# A nanobody against a Bacillaceae glutaredoxin family protein

The target is a glutaredoxin family protein from Bacillaceae.

Target sequence: MNKPILFTKRGCVPCSSLKRFLLTETELDYEEIDVDKEPQALEEYDIMSVPTVIIGDKRVTGFSPHEVMQLINEAK

Starting nanobody, numbered sequentially along the chain: QVQLQESGGGLVQAGGSLRLSCAASGNTSSIKSMGWYRQAPGKEREFVAAIYRLGFLDYADSVKGRFTISRDNAKNTVYLQMNSLKPEDTAVYYCASLTGKYWGQGTQVTVSS

Backbone model:
Amino acid sequence: MNKPILFTKRGCVPCSSLKRFLLTETELDYEEIDVDKEPQALEEYDIMSVPTVIIGDKRVTGFSPHEVMQLINEAK
Amino acid sequence: QVQLQESGGGLVQAGGSLRLSCAASGNTSSIKSMGWYRQAPGKEREFVAAIYRLGFLDYADSVKGRFTISRDNAKNTVYLQMNSLKPEDTAVYYCASLTGKYWGQGTQVTVSS
């Protein structure tokens, strides 16, 4: 499985909510990219908004626990 | 192993209500996070609602405000209260663990206009 990537930015409440969800409901080992620190990631990954979770060639944008769970389950 | 059994489906007029139950048996310690899904004939199975380990609730937009998911941990049972039912809610309703490993057999809900 390609390493999951979570895109976030500073002061993003839905980002914090998603990180809490991932910690409590999953065992997902992911890389976090703060787009304020690495703004080139927006263009490189075609990030339109945060939070965004990418696993392989699939992604979920926004705080959507059931879609994130589906993404994780499909990657297994 | 965990076994899931849905009940509470049936025929109801538009605007009516039904309460679905999903009883879990077996090694139920692994099933605190559960969801409801539905599938209408000729359509893909779609997410309806979930209740997570910490009690966080999640609903599809199409049912938000009309459906309520809840849990009785003492009975190892998850409920789906469905109010203001519409013909488009007609489907077989399944409960499942959020990992997708365990699925119930389904219960038919038919909403007539």

All structures and outcomes here are computed rather than measured, so real binding may differ.

## CDR2 beside target residues F21 to E25

The first trial substitutes Y52D in the binder's CDR2. Next to the parent sequence (the best design so far, here the starting one), this variant is predicted to bind worse. Y52 lies against target F21, E25 and P65 and hydrogen-bonds to the backbone of H66, whereas the variant cannot be placed with confidence. Aspartate probably covers too little of this surface, and it brings a negative charge toward E25.

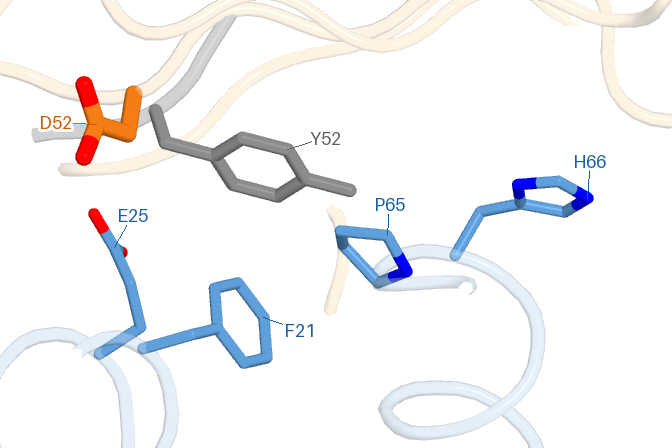
Y52D overlaid on the parent's pose near target F21, E25, P65 and H66, with the old side chain gray, the new one orange and target residues blue. In every panel, a dashed line is a polar contact in that particular model; the text counts only contacts that most of the models share.

Further along CDR2, the L54Q form is predicted to perform on a par with the parent sequence. Leucine rests on target T24. The polar glutamine yields no reliable pose, so contacts cannot explain the tie.

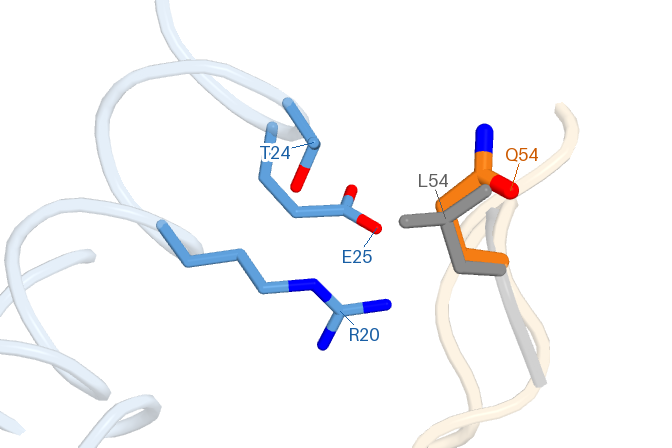
L54Q overlaid on the parent's pose near target R20, T24 and E25.

With L54H, modelled binding also parallels that of the parent sequence. Histidine trades packing on target T24 for a hydrogen bond to its backbone, and lies against E25. Binder residues 54 to 56 form backbone hydrogen bonds to E25 and Y52 reaches target M69, but binder S33 loses its bond to E25. Gains and losses may cancel, and leucine stays.

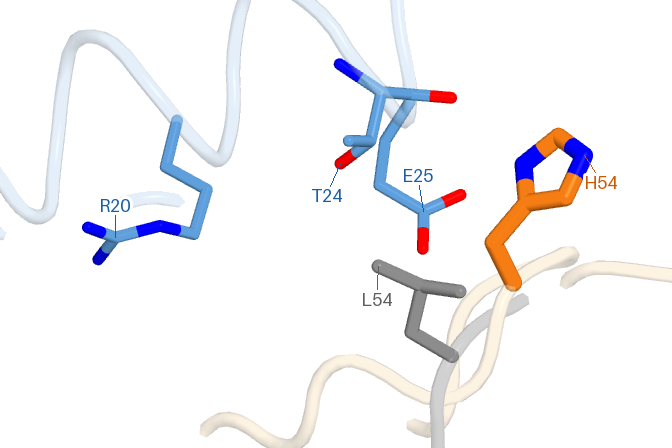
L54H with target R20, T24 and E25.

## The P65–H66 patch and the CDR3 edge

Calculations indicate that D58L, in CDR2, disfavors complex formation. Binder D58 packs against target P65 and H66 and hydrogen-bonds to both the backbone and the side chain of H66. Leucine's side chain cannot form such bonds, and the variant's pose is uncertain.

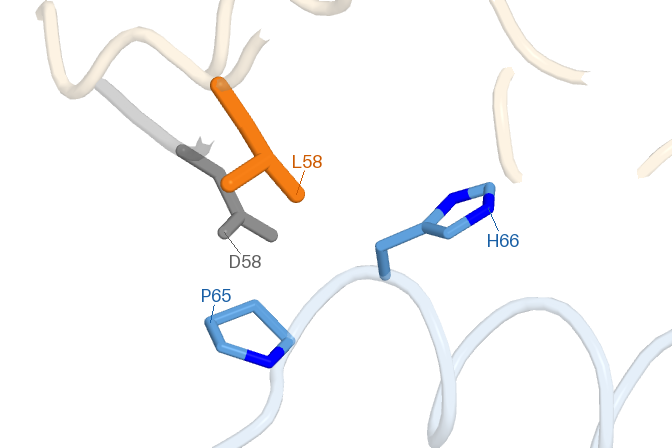
D58L with target P65 and H66.

D58I is predicted to destabilize binding too, again without a dependable pose. Isoleucine branches closer to the backbone than leucine, but it is equally unable to replace the carboxylate as a partner for target H66.

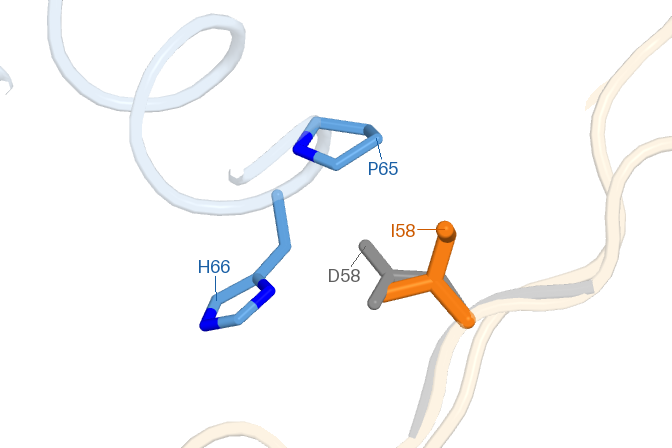
D58I overlaid on the parent's pose near target P65 and H66.

In CDR3, the T99N variant is expected to bind about as well as the parent sequence. Threonine only grazes target N73, so exchanging one small polar residue for another may cost little. The variant's pose is too uncertain to confirm this, and T99 stays.

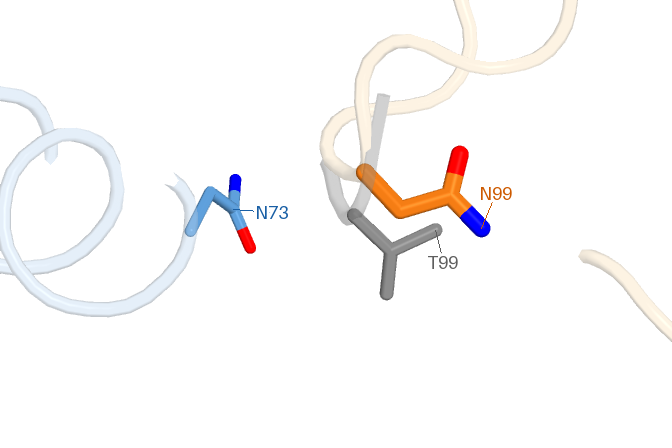
T99N with target N73.

Back in CDR2, the D58V form performs worse than the parent sequence in the prediction, with no trustworthy pose. Three aliphatic residues of differing size or shape now give the same result, which suggests that the hydrogen bonding of aspartate to target H66 is what they lack.

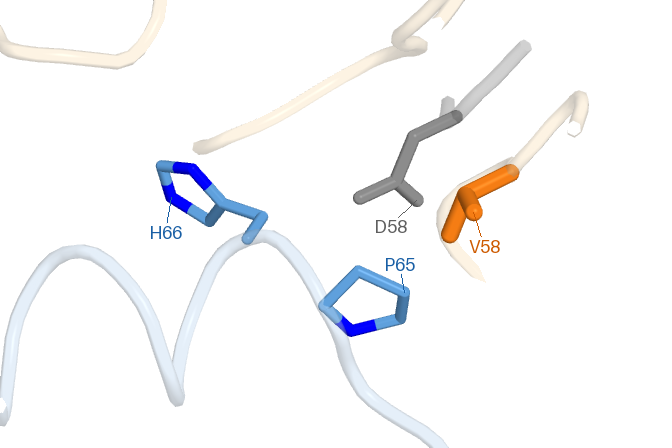
D58V with target P65 and H66.

The Y52R variant's modelled binding falls short of the parent sequence, and its placement is uncertain. Arginine could in principle pair with target E25, but it gives up the ring that lies on F21 and P65. Since either charge fares worse here, the site appears to prefer a broad, uncharged side chain.

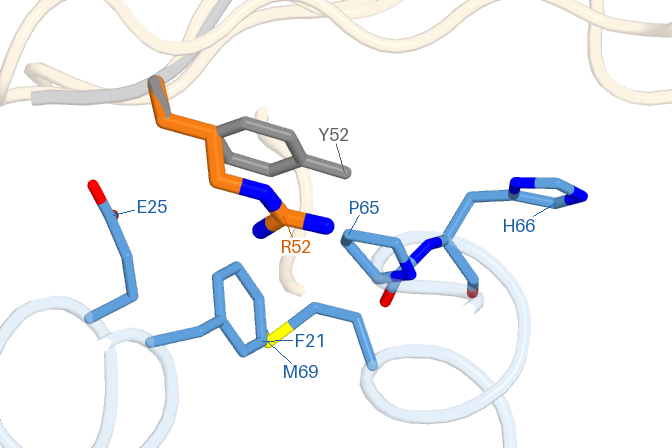
Y52R overlaid on the parent's pose near target F21, E25, P65, H66 and M69.

## Side chains facing target N73 and F63

Calculations indicate that L98T, in CDR3, favors complex formation. Both residues hydrogen-bond to target N73 through their backbone, so the changes appear elsewhere. Binder T99 adds a backbone bond to N73, R53 forms a salt bridge with target E25, and L54 reaches target R20. The smaller, polar threonine may let the loops settle more closely. L98T joins the parent sequence.

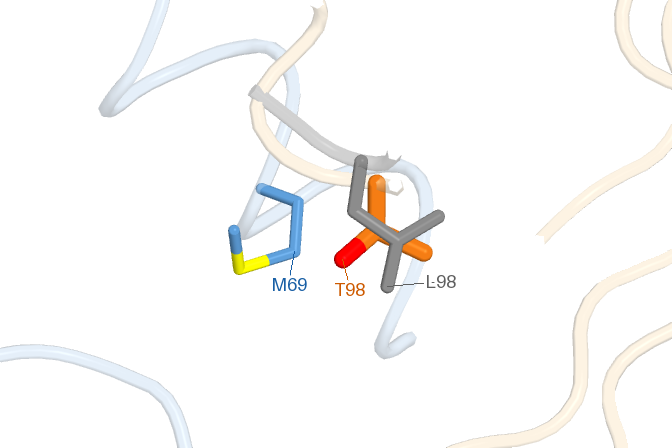
L98T with target M69.

F56I, in CDR2, is predicted to stabilize binding by a large margin. Phenylalanine packs against target F21 and F63, while isoleucine only brushes F21, F63 and P65, and the R53 salt bridge to E25 disappears. These thinner contacts do not explain the gain, although a compact hydrophobic residue may fit more easily beside the target's rings. F56I is carried forward.

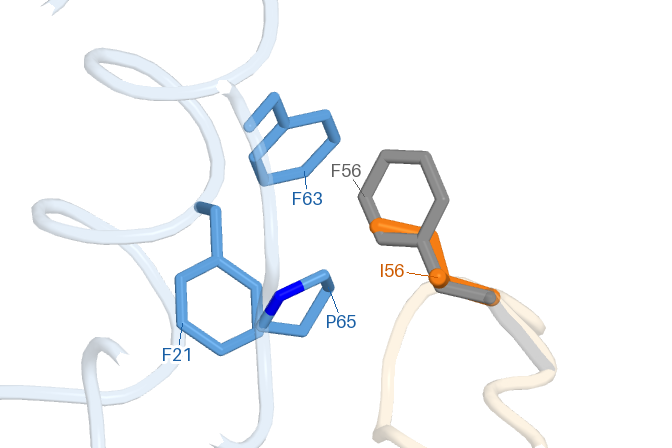
F56I with target F21, F63 and P65.

Next to this new parent sequence, the CDR3 variant G100E is predicted to bind better. Glycine hardly reaches target N73, whereas glutamate has a side chain to lay against it. Binder Y52 also gains packing on target M69, while D58 loses its packing and side-chain bond with H66 but keeps the bond to its backbone. The added packing plausibly outweighs that loss, and the parent sequence now carries L98T, F56I and G100E.

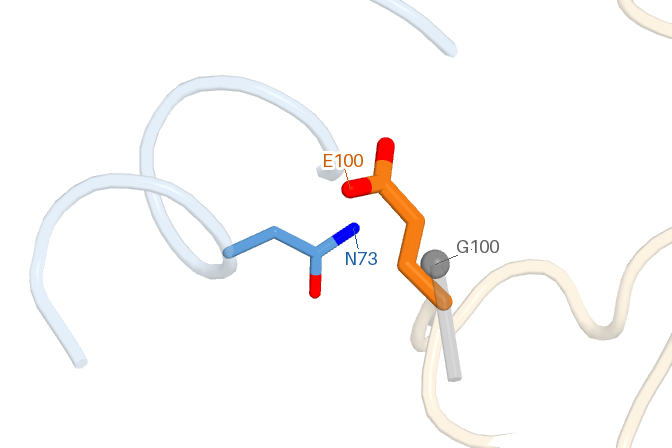
G100E with target N73.

## The loops around target R20 and E25

Returning to CDR2, the L54R form is predicted to perform far worse than the parent sequence. Like leucine, arginine packs on target R20 and T24, and it adds a backbone bond to E25 while binder D58 regains its fuller contact with H66. However, it sets a positive charge close to R20. Repulsion is the likely cause, consistent with the earlier tolerance of glutamine and histidine.

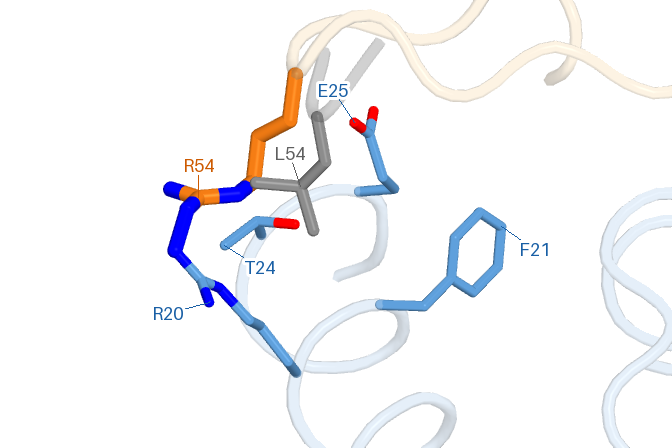
L54R with target R20, F21, T24 and E25.

In CDR1, the I31V variant's computed binding trails that of the parent sequence. Neither residue touches the target steadily, but neighboring binder K32 loses the packing on target E25 that it has in the current parent. Isoleucine's extra methyl group may help hold the loop in position.

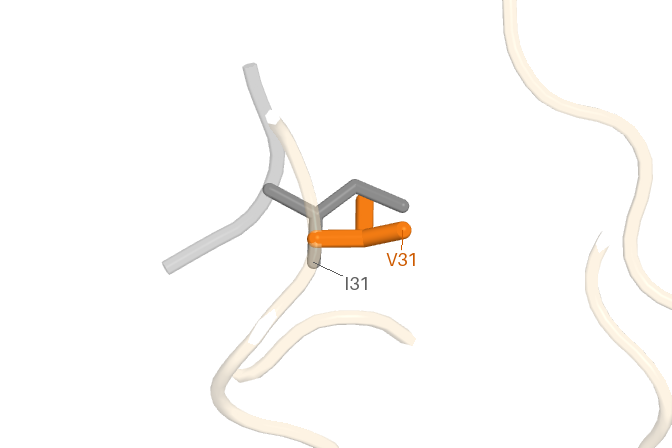
I31V, with no target residue close enough to draw.

Calculations indicate that K32F, also in CDR1, disfavors complex formation. Lysine lies against target E25, where its positive charge suits the acidic surroundings, while phenylalanine finds no lasting contact. Binder R53 also loses its packing on E25 and its bond to the backbone of T24, so the effect seems to spread into CDR2.

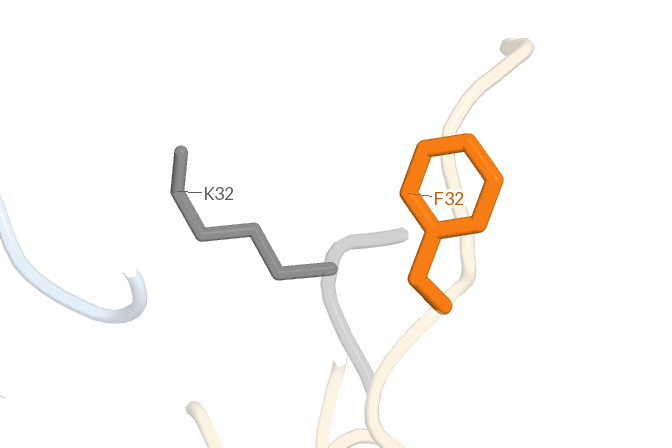
K32F, with the old binder overlaid on the new pose and no target residue close enough to draw.

I56T is predicted to be strongly destabilizing for binding. In the current parent, isoleucine packs on target F63, but threonine merely skims F21, E25 and P65. Binder K32 and R53 lose their packing on E25 and L54 leaves R20, although D58 recovers its fuller contact with H66. Both residues are β-branched, so isoleucine's larger nonpolar surface probably matters. With F56I, this suggests a hydrophobic site of limited size.

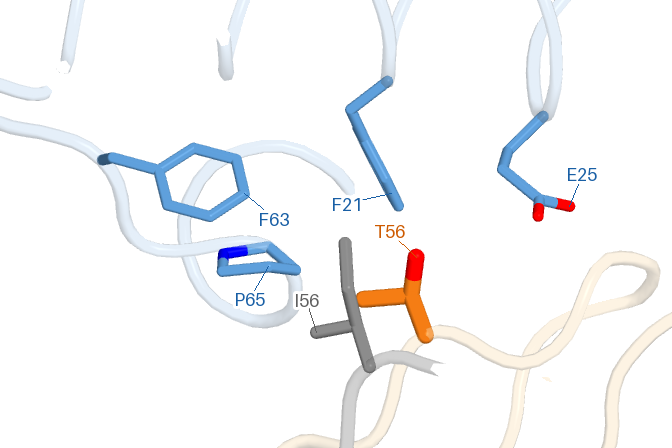
I56T with target F21, E25, F63 and P65.

## CDR3 and the M69–H66 surface

Next to the parent sequence, the T99V variant is predicted to bind far worse. Threonine lightly touches target M69 and N73, and valine lightly touches E25 and M69. Binder R53 loses its packing on E25, while D58 again regains contact with the H66 side chain. Such small shifts hardly account for so large a drop. Valine replaces a hydroxyl with a methyl, and asparagine was tolerated earlier, so polarity may matter here.

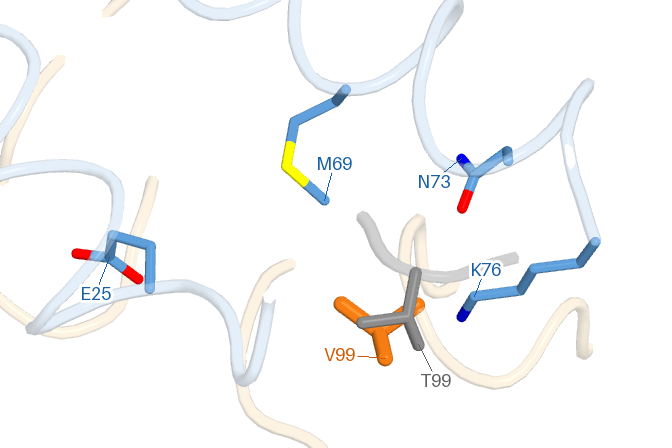
T99V with target E25, M69, N73 and K76.

The K101E form, in CDR3, is expected to perform worse than the parent sequence. Neither residue contacts the target consistently, and the only change is an added backbone bond from binder L54 to target E25, which does not explain the loss. A second negative charge beside binder E100 may disturb the loop or suit the target's acidic residues poorly.

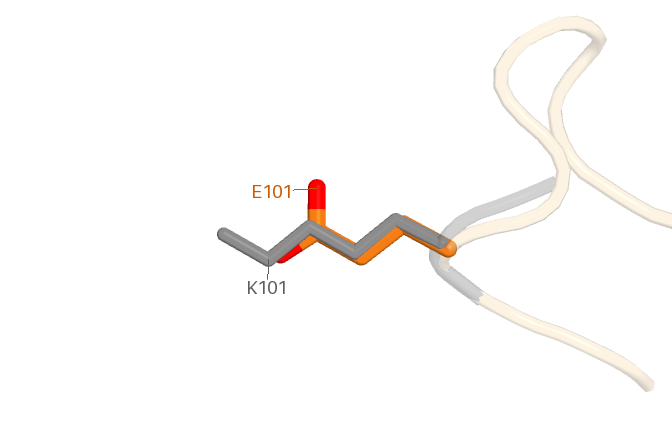
K101E, with no target residue close enough to draw.

When D58L is tried on the current parent sequence, its modelled binding falls far short, and no reliable pose emerges. By now D58 only packs on target P65 and bonds to the backbone of H66. That remaining hydrogen bond appears important even with the other substitutions in place.

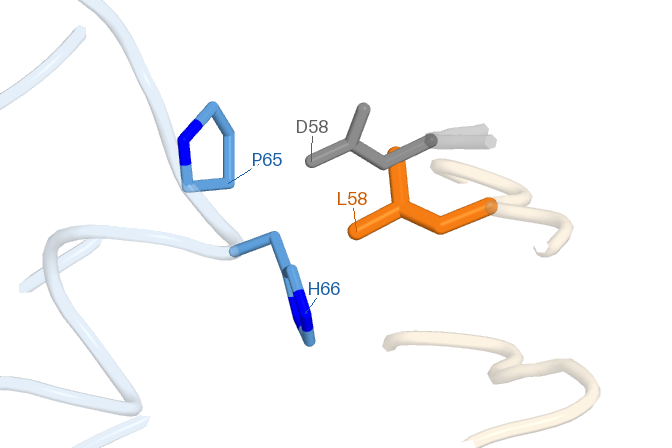
D58L with target P65 and H66.

## What the target asks of a binder

The best design carries F56I, L98T and G100E. It is predicted to bind far better than the starting nanobody, with a confidently modelled interface.

Final sequence: QVQLQESGGGLVQAGGSLRLSCAASGNTSSIKSMGWYRQAPGKEREFVAAIYRLGILDYADSVKGRFTISRDNAKNTVYLQMNSLKPEDTAVYYCASTTEKYWGQGTQVTVSS

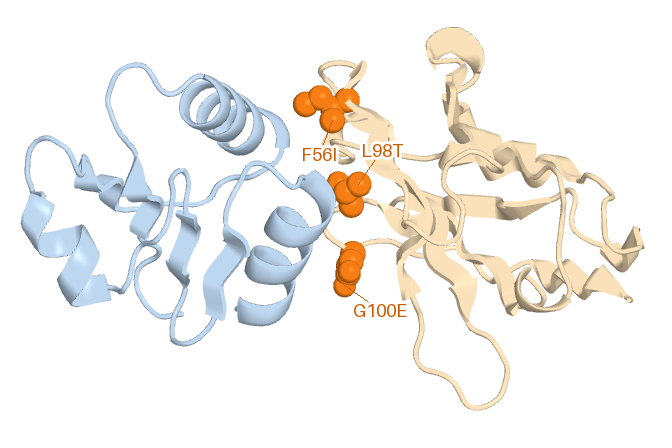
The final complex, with the target pale blue, the binder pale orange and side chains that differ from the start as orange spheres.

The predictions favor an interface built around CDR2. Binder position 52 suits an aromatic residue spread across target F21, E25, P65 and M69. Position 56 suits a compact hydrophobic residue against F63, with isoleucine preferred to both phenylalanine and threonine. Position 58 favors aspartate bonded to the backbone of H66. Contact with the H66 side chain seems less decisive, since it returns in several variants that fare much worse.

Around this core, binder K32, S33 and R53 gather on target E25, framework F47 rests on H66, and L54 covers R20 and T24. In CDR3, the predictions favor threonine at 98, a small polar residue at 99 and glutamate at 100, all near target N73. They also favor keeping I31 and K101, although neither touches the target steadily.

The substitutions predicted to weaken binding show what to avoid: charged residues at 52, a positive charge at 54 beside target R20, aliphatic residues at 58, a polar residue at 56, and nonpolar replacements for K32 or T99.